# A helical minibinder on a bacterial Clp ATPase domain

The target is a bacterial protein containing a Clp ATPase C-terminal domain, and the sequence used may be only one domain of it. The binding site is a largely helical surface that mixes nonpolar and charged side chains. The binder is a 67-residue miniprotein that meets it mainly through its second and third helices.

Target sequence: MELSALTVEDYKRILTQPEHAITKQYAALLKTDNILLQFTDDALTAIAQYAYQANETSENIGARRLHTIMENLLEDISFNAGGDYPLTKVEVDEAYVREHVSKAYKDEDLQRFIL

Starting binder sequence: PSAADRYEARADRLIRENLSDAAARALLDEIEDHAIRITTGDDPGVSQADAVRVMRQLMRVRRYLLR

Backbone model:
Amino acid sequence: MELSALTVEDYKRILTQPEHAITKQYAALLKTDNILLQFTDDALTAIAQYAYQANETSENIGARRLHTIMENLLEDISFNAGGDYPLTKVEVDEAYVREHVSKAYKDEDLQRFIL
Amino acid sequence: PSAADRYEARADRLIRENLSDAAARALLDEIEDHAIRITTGDDPGVSQADAVRVMRQLMRVRRYLLR
């Protein structure tokens, strides 16, 4: 099992199923800034598909890939948090994921995020 | 003090003293490794509040590197 590449389904499980899964952690973090973050199922599939392209075999390394993708996806949302106090809903759908992540693969700056 | 407390203090010092990018990257790597363990279920005793605090310190150090 660990000798084969992680599947898209494996990445989706890592994204959502642990008690403190990364999607839950970002939701909790942004909630402290009055942002209600939600992901559609097709967004989660898209995130998993992008992570799958790295062809990783280890859940730890795959999870690190998901953290990088998630940080790129949500940077603008987390950077602009705060200011006034309106509660703001932000839904990340498939289109949002494809728009924000596909440019990252073209312009990978791994030195900023890996070192 | 909790791991979250220690990361917060180290991030505060990094920013306050304008420490080098190398020091920032080293701290980032430590926090990120811990955040990955939390998000994959490999730190079962962590409270939700501390898990969120670790993520916040990760973002603070990343913002510092991107300044």
């Amino acid at each position: 099992m660990e000798l084969s590449a992680l599947t898209v389904e494996d990445y989706k499980r890592i994204l959502t199923q642990p008690e403190h899964a990364i999607t839950k952690q970002y939701a909790a973090l942004l909630k402290t800034d009055n942002i209600l973050l939600q992901f559609t199922d097709d967004a989660l599939t898209a995130i998993a598909q992008y992570a799958y392209q790295a062809n990783e075999t280890s859940e730890n390394i795959g999870a690190r890939r998901l953290h990088t993708i998630m940080e790129n996806l949500l940077e603008d949302i987390s950077f602009n948090a705060g200011g006034d106090y309106p509660l703001t809903k932000v839904e990340v759908d498939e289109a949002y994921v494809r728009e924000h992540v596909s440019k990252a693969y073209k312009d990978e700056d791994l030195q900023r995020f890996i070192l | 003090p909790s791991a979250a407390d220690r990361y917060e203090a180290r991030a505060d010092r990094l920013i306050r003293e304008n420490l080098s990018d190398a020091a920032a990257r080293a701290l980032l790597d430590e926090i990120e490794d811990h955040a990955i363990r939390i998000t994959t279920g490999d730190d079962p005793g962590v409270s939700q509040a501390d898990a969120v605090r670790v993520m916040r310190q990760l973002m603070r150090v990343r913002r510092y590197l991107l300044r």

One part of the target's site runs from the loop bearing His20 and Ala21 into a helix with Ile22, Gln25, Tyr26 and Leu29. Another is a more polar helical stretch with Arg64, His67, Thr68, Glu71, Asn72 and Glu75. All structures and effects on binding described here come from computation, not experiment. Each trial makes replacements in the incumbent, the best binder so far, and is judged against it.

## Helix 2 and the target's polar helix

Trial 1 puts lysine in place of Ile36 and is predicted to destabilize the complex severely. The isoleucine, on helix 2, rests against the target's Arg64 and His67, whereas the lysine variant cannot be placed reliably on the target. A likely reason is that a branched hydrocarbon has given way to a positive charge beside an arginine. Ile36 stays.

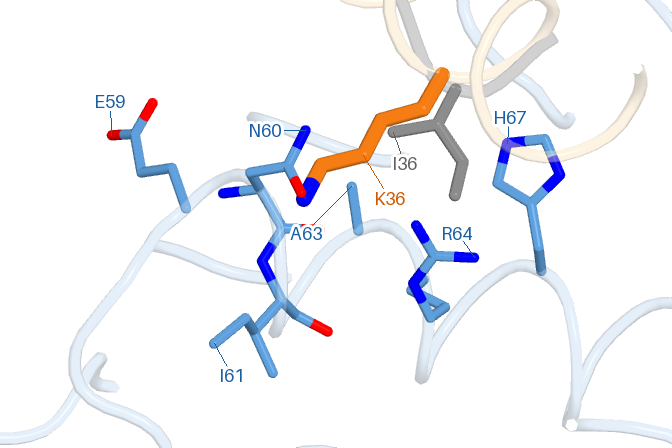
Lysine in place of Ile36, overlaid on the earlier pose near the target's Arg64 and His67, with the old side chain gray, the new one orange and target residues blue. Only one of the repeated predictions is pictured each time, with dashes for its possible hydrogen bonds; the description keeps to bonds found in a majority of the models.

Trial 2, with lysine in place of Glu32, scores above the incumbent. The glutamate forms a salt bridge with the target's Arg64 but lies near the like charge of Glu71. Lysine reverses the arrangement: it sits near Arg64, pairs with and leans on Glu71, and hydrogen-bonds to Thr68. Elsewhere, the binder's Met59 reaches the target's Tyr26, and its Arg62 gains bonds to Asn72 and Glu75. Complementing the acidic side of this helix appears to be the better trade, and Lys32 is carried forward.

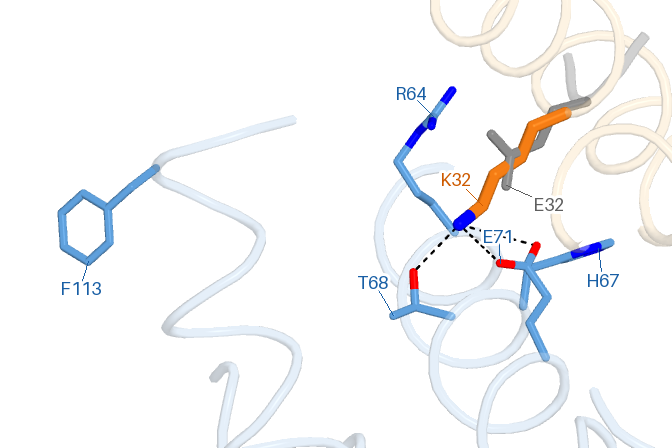
Lysine in place of Glu32, with the target's Arg64, His67, Thr68 and Glu71.

## The middle of the binding face

Trial 3 combines glutamine in place of Lys32, glutamine in place of Thr39 and serine in place of Leu58, and it scores far below the incumbent. Gln32 and Ser58 each hydrogen-bond to the target's Glu71, but that residue loses its salt bridges to binder positions 32 and 62. On helix 2, Thr39 lies against the target's Ala21, Ile22 and His67 and hydrogen-bonds to the histidine; Gln39 leaves His67 for Pro18 and the backbone of Ile14. Neutral bonds may be poor substitutes for charge pairs, though the loss cannot be assigned to one replacement. None is kept.

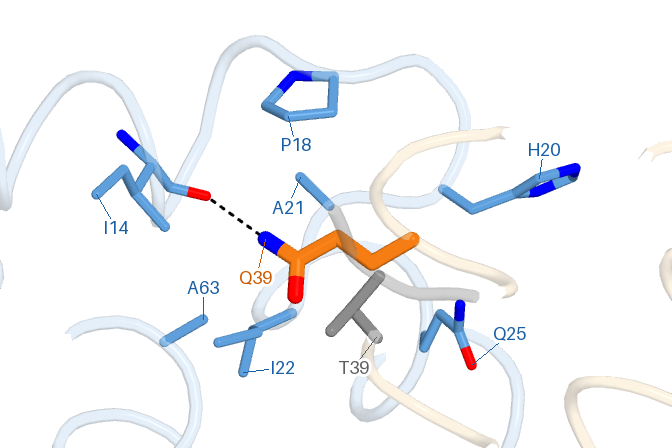
Glutamine in place of Thr39, with the target's Ile14, Pro18, Ala21 and Ile22.

In trial 4, alanine in place of Asp33, serine in place of Ala51 and alanine in place of Met55 are together predicted to destabilize the complex greatly. Ala33 gives up a salt bridge to the target's Arg64. Met55, on helix 3, spreads over the target's Gln25, Tyr26 and Leu29, a surface that alanine can hardly reach. Position 51 only grazes the target either way. The lost charge pair and the lost packing are both plausible causes, and the incumbent stands.

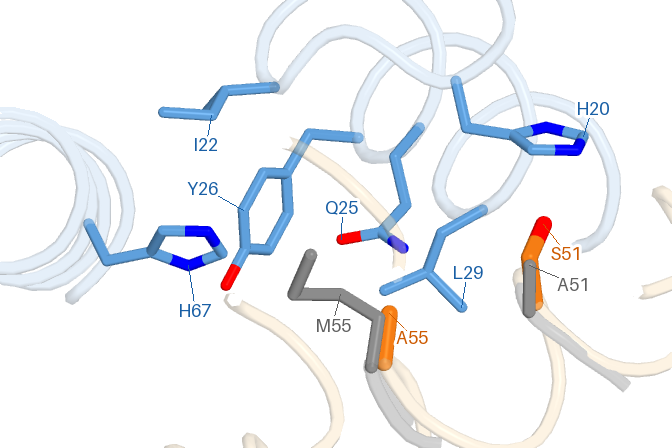
Alanine in place of Met55 and serine in place of Ala51, near the target's His20, Gln25, Tyr26 and Leu29.

Trial 5 has glutamine in place of Thr39 on its own and falls far below the incumbent in score. Here the glutamine preserves the hydrogen bond to the target's His67 and the contact with Ile22, but no longer packs against Ala21 or His67. The position seems to depend on the close fit of a short, branched side chain, so the bond alone is not enough. This replacement could also account for much of the loss in trial 3. Thr39 is retained.

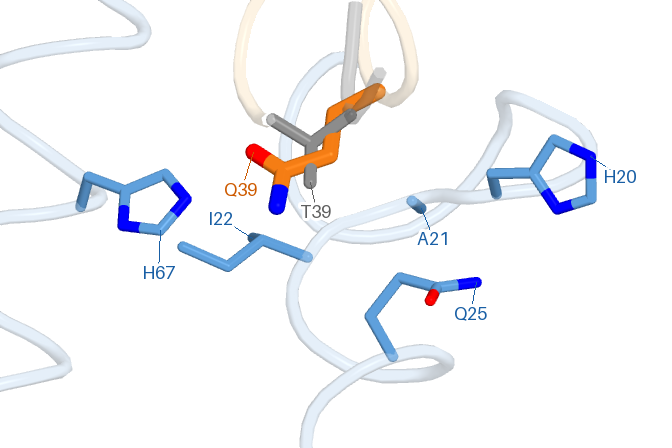
Glutamine in place of Thr39, beside the target's Ala21, Ile22 and His67.

Trial 6 brings isoleucine in place of Thr39, threonine in place of Ala51 and glutamate in place of Arg63, with a large predicted destabilization. No dependable pose emerges, so only the old contacts offer clues. Isoleucine is branched like threonine but is larger and lacks the hydroxyl to bond with the target's His67. Thr51 adds bulk near the target's His20 and Gln25, and Glu63 removes an arginine that lies on its Phe79. Any of these could matter, and all are discarded.

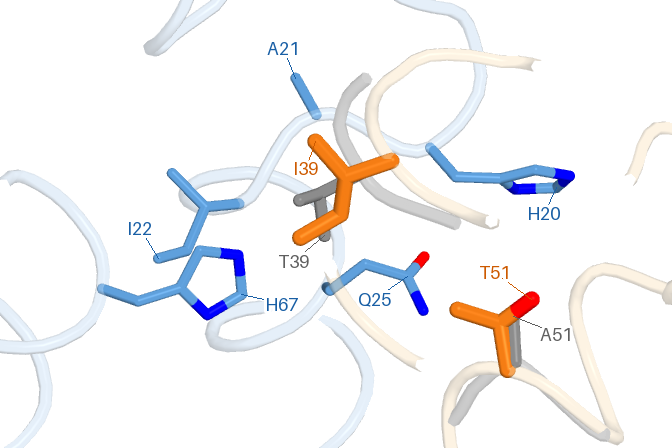
Isoleucine in place of Thr39 and threonine in place of Ala51, overlaid on the earlier pose near the target's His20, Ile22, Gln25 and His67.

## Helix 1 and the charged side of the interface

Trial 7, aspartate in place of Arg6, scores level with the incumbent. Neither side chain makes a lasting contact with the target from this spot on helix 1, which probably explains why even a charge reversal passes unnoticed. Arg6 remains.

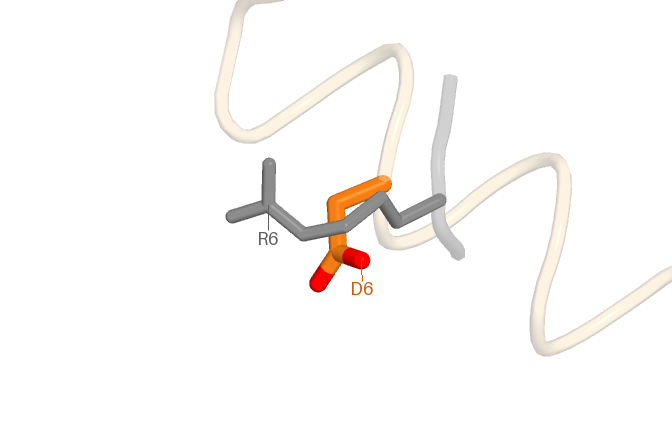
Aspartate in place of Arg6, with no target residue close enough to be drawn.

Trial 8, glutamate in place of Arg62, is predicted to destabilize the complex sharply. From helix 3, the arginine lies along the target's Glu71, forms salt bridges with both Glu71 and Glu75, and hydrogen-bonds to Asn72. The variant has no trustworthy binding geometry. Glutamate would presumably turn attraction to the two carboxylates into repulsion, so the reversal tolerated at position 6 is costly here. The arginine is kept.

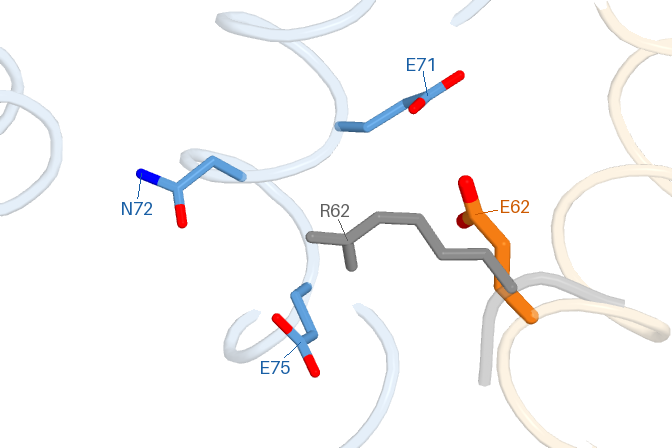
Glutamate in place of Arg62, with the target's Glu71, Asn72 and Glu75.

With alanine in place of Ile36, phenylalanine in place of Arg63 and isoleucine in place of Leu66, trial 9 scores far below the incumbent. The pose is again too uncertain to read. Alanine is probably too small to cover the target's Arg64 and His67 as Ile36 does, which would agree with trial 1. However, Arg63 touches the target's Phe79 and Leu66 brushes its Glu75 and Leu115, so those replacements may contribute. The incumbent is unchanged.

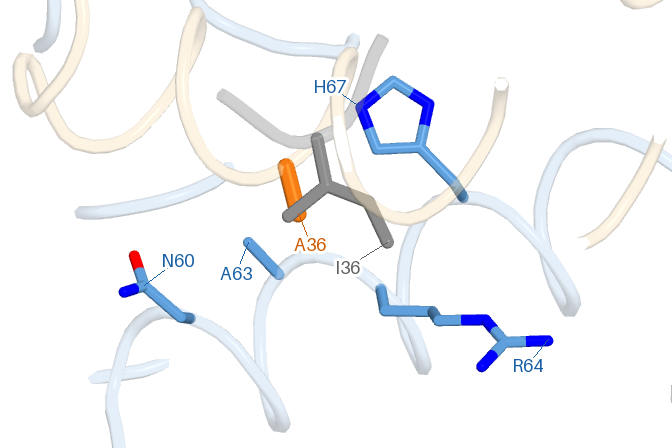
Alanine in place of Ile36, with the target's Asn60, Ala63, Arg64 and His67.

Trial 10 introduces tyrosine in place of Leu28, glutamate in place of Asp29 and leucine in place of Asp42, a set that is predicted to stabilize the complex. None of the old residues holds a steady contact with the target. On helix 2, Tyr28 now lies against the target's Glu71 and hydrogen-bonds to it, while Glu29, one methylene longer than aspartate, forms a salt bridge with Arg64. The binder's Lys32 shifts its packing from Glu71 to Arg64, and Leu42, in a loop, stays unengaged. The added reach of helix 2 plausibly explains the gain, although no single replacement is isolated. All three enter the incumbent.

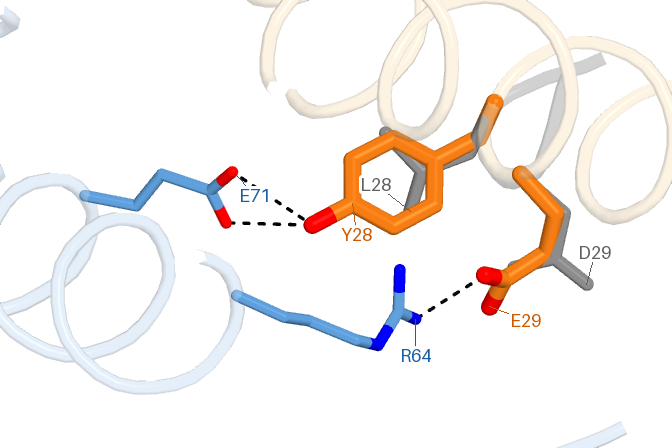
Tyrosine in place of Leu28 and glutamate in place of Asp29, with the target's Arg64 and Glu71.

## Helix 3 and its neighbors

In trial 11, alanine in place of Arg56 leaves the score essentially unchanged. The arginine packs against the target's Leu29 and hydrogen-bonds to Thr32, while alanine merely brushes Leu29. These contacts evidently add little, perhaps because holding a flexible, well-hydrated side chain in place costs about as much as it returns. With no gain from the change, Arg56 stays.

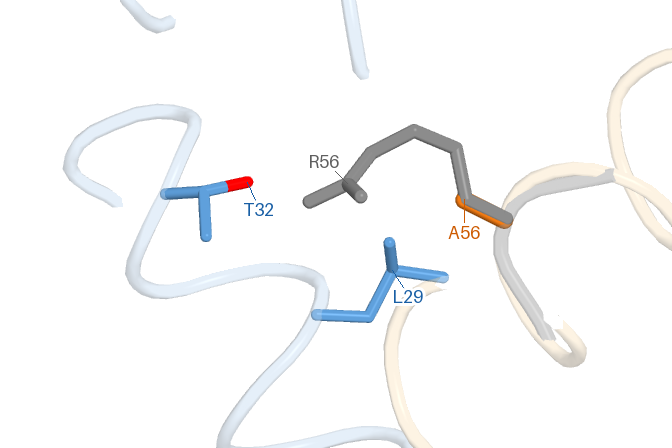
Alanine in place of Arg56, with the target's Leu29 and Thr32.

Trial 12 joins glutamate in place of Arg25, phenylalanine in place of Met59 and lysine in place of Arg62, and scores below the incumbent. Lys62 still pairs with the target's Glu71 but loses Glu75 and Asn72, consistent with an amine bridging fewer partners than a broad guanidinium group. Phe59 keeps the methionine's contact with the target's Tyr26 but not with Glu71. Glu25 loses only faint contacts near the target's C-terminus. The thinner network around position 62 is a reasonable but unproven cause, and the set is dropped.

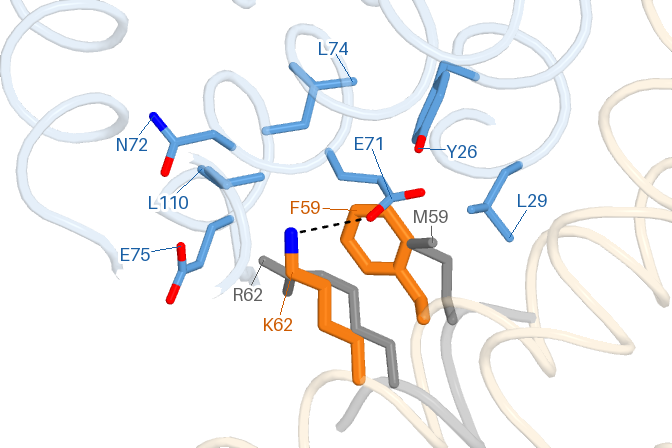
Lysine in place of Arg62 and phenylalanine in place of Met59, with the target's Tyr26, Glu71, Asn72 and Glu75.

## Around the target's His20 and Glu71

Trial 13, lysine in place of Val46, is predicted to destabilize the complex. The valine, in the loop before helix 3, makes only glancing contact with the target's His20, and the lysine variant adds a backbone hydrogen bond to that residue. The contacts do not explain the loss. Val46 is retained.

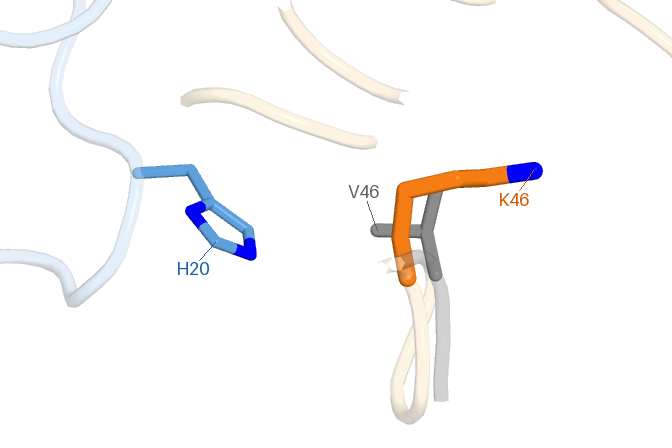
Lysine in place of Val46, beside the target's His20.

Trial 14 puts leucine in place of Ile38 and scores far below the incumbent. The isoleucine, on helix 2, packs against the target's His20, but leucine scarcely meets it. A new contact between the binder's Met55 and the target's His67 does not compensate. Since the two side chains are isomers, shape is the likely issue, with branching next to the backbone suiting this spot. Ile38 stays.

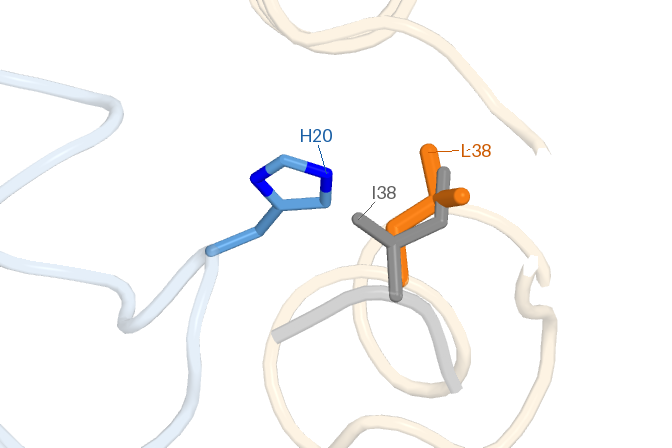
Leucine in place of Ile38, beside the target's His20.

Trial 15, phenylalanine in place of Tyr28, scores about even with the incumbent. Without the hydroxyl, the ring loses its hydrogen bond and most of its contact with the target's Glu71, while the binder's Lys32 resumes packing there. The tyrosine's bond thus appears dispensable and is unlikely to explain the gain in trial 10 by itself. Tyr28 remains.

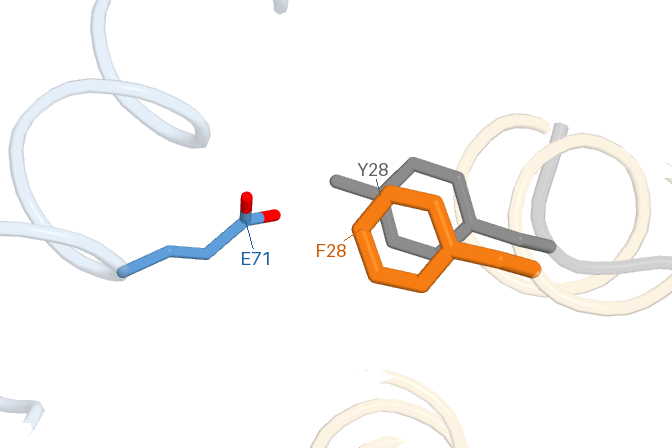
Phenylalanine in place of Tyr28, beside the target's Glu71.

In trial 16, glutamate in place of Gln48 is predicted to have no appreciable effect on the complex. The glutamine, on helix 3, lies against the target's His20, and the glutamate only skims it. This contact seems to matter much less than the one Ile38 makes with the same histidine. Gln48 is kept.

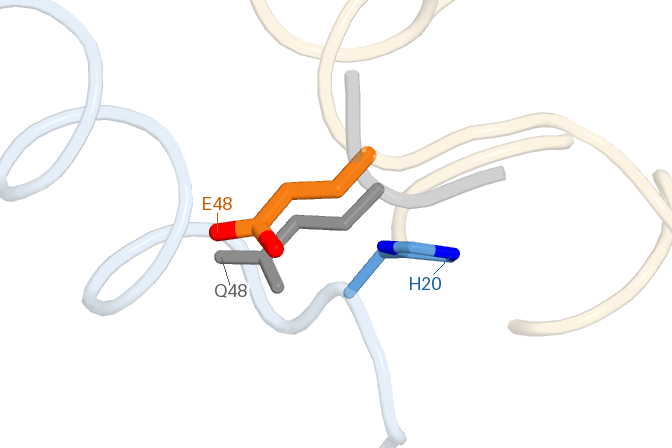
Glutamate in place of Gln48, beside the target's His20.

## What the target asks of a binder

The best design is that of trial 10, which differs from the start by Tyr28, Glu29, Lys32 and Leu42. It scores far above the starting binder, and its interface is predicted with confidence.

Final binder sequence: PSAADRYEARADRLIRENLSDAAARALYEEIKDHAIRITTGLDPGVSQADAVRVMRQLMRVRRYLLR

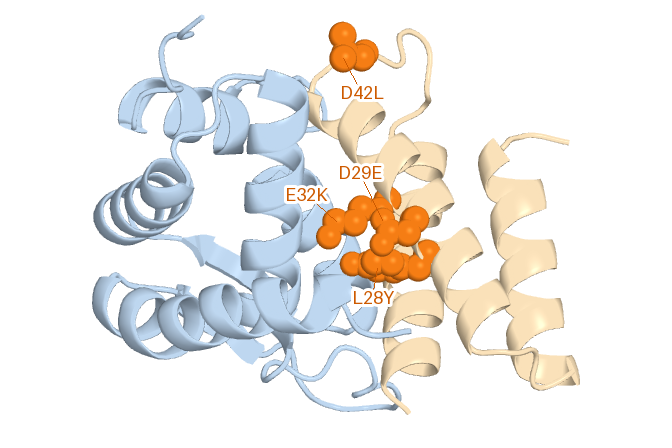
The whole final complex, with the target pale blue, the binder pale orange and the side chains that differ from the start as orange spheres.

The predictions favor closely fitted, branched side chains on helix 2: isoleucine at 36 against the target's Arg64 and His67, isoleucine at 38 against His20, and threonine at 39 among Ala21, Ile22 and His67. They also favor positive charge facing the target's Glu71 and Glu75, with lysine at binder position 32 and arginine at 62. Acidic residues at 29 and 33 opposite the target's Arg64, and methionines at 55 and 59 near its Tyr26, fit this picture but are supported only by combined replacements.

Binder positions 6, 48 and 56 tolerate the replacements tried, and either aromatic ring tested serves at 28. The predictions argue against lysine at 36 or 46, leucine at 38, glutamine at 39 and glutamate at 32 or 62.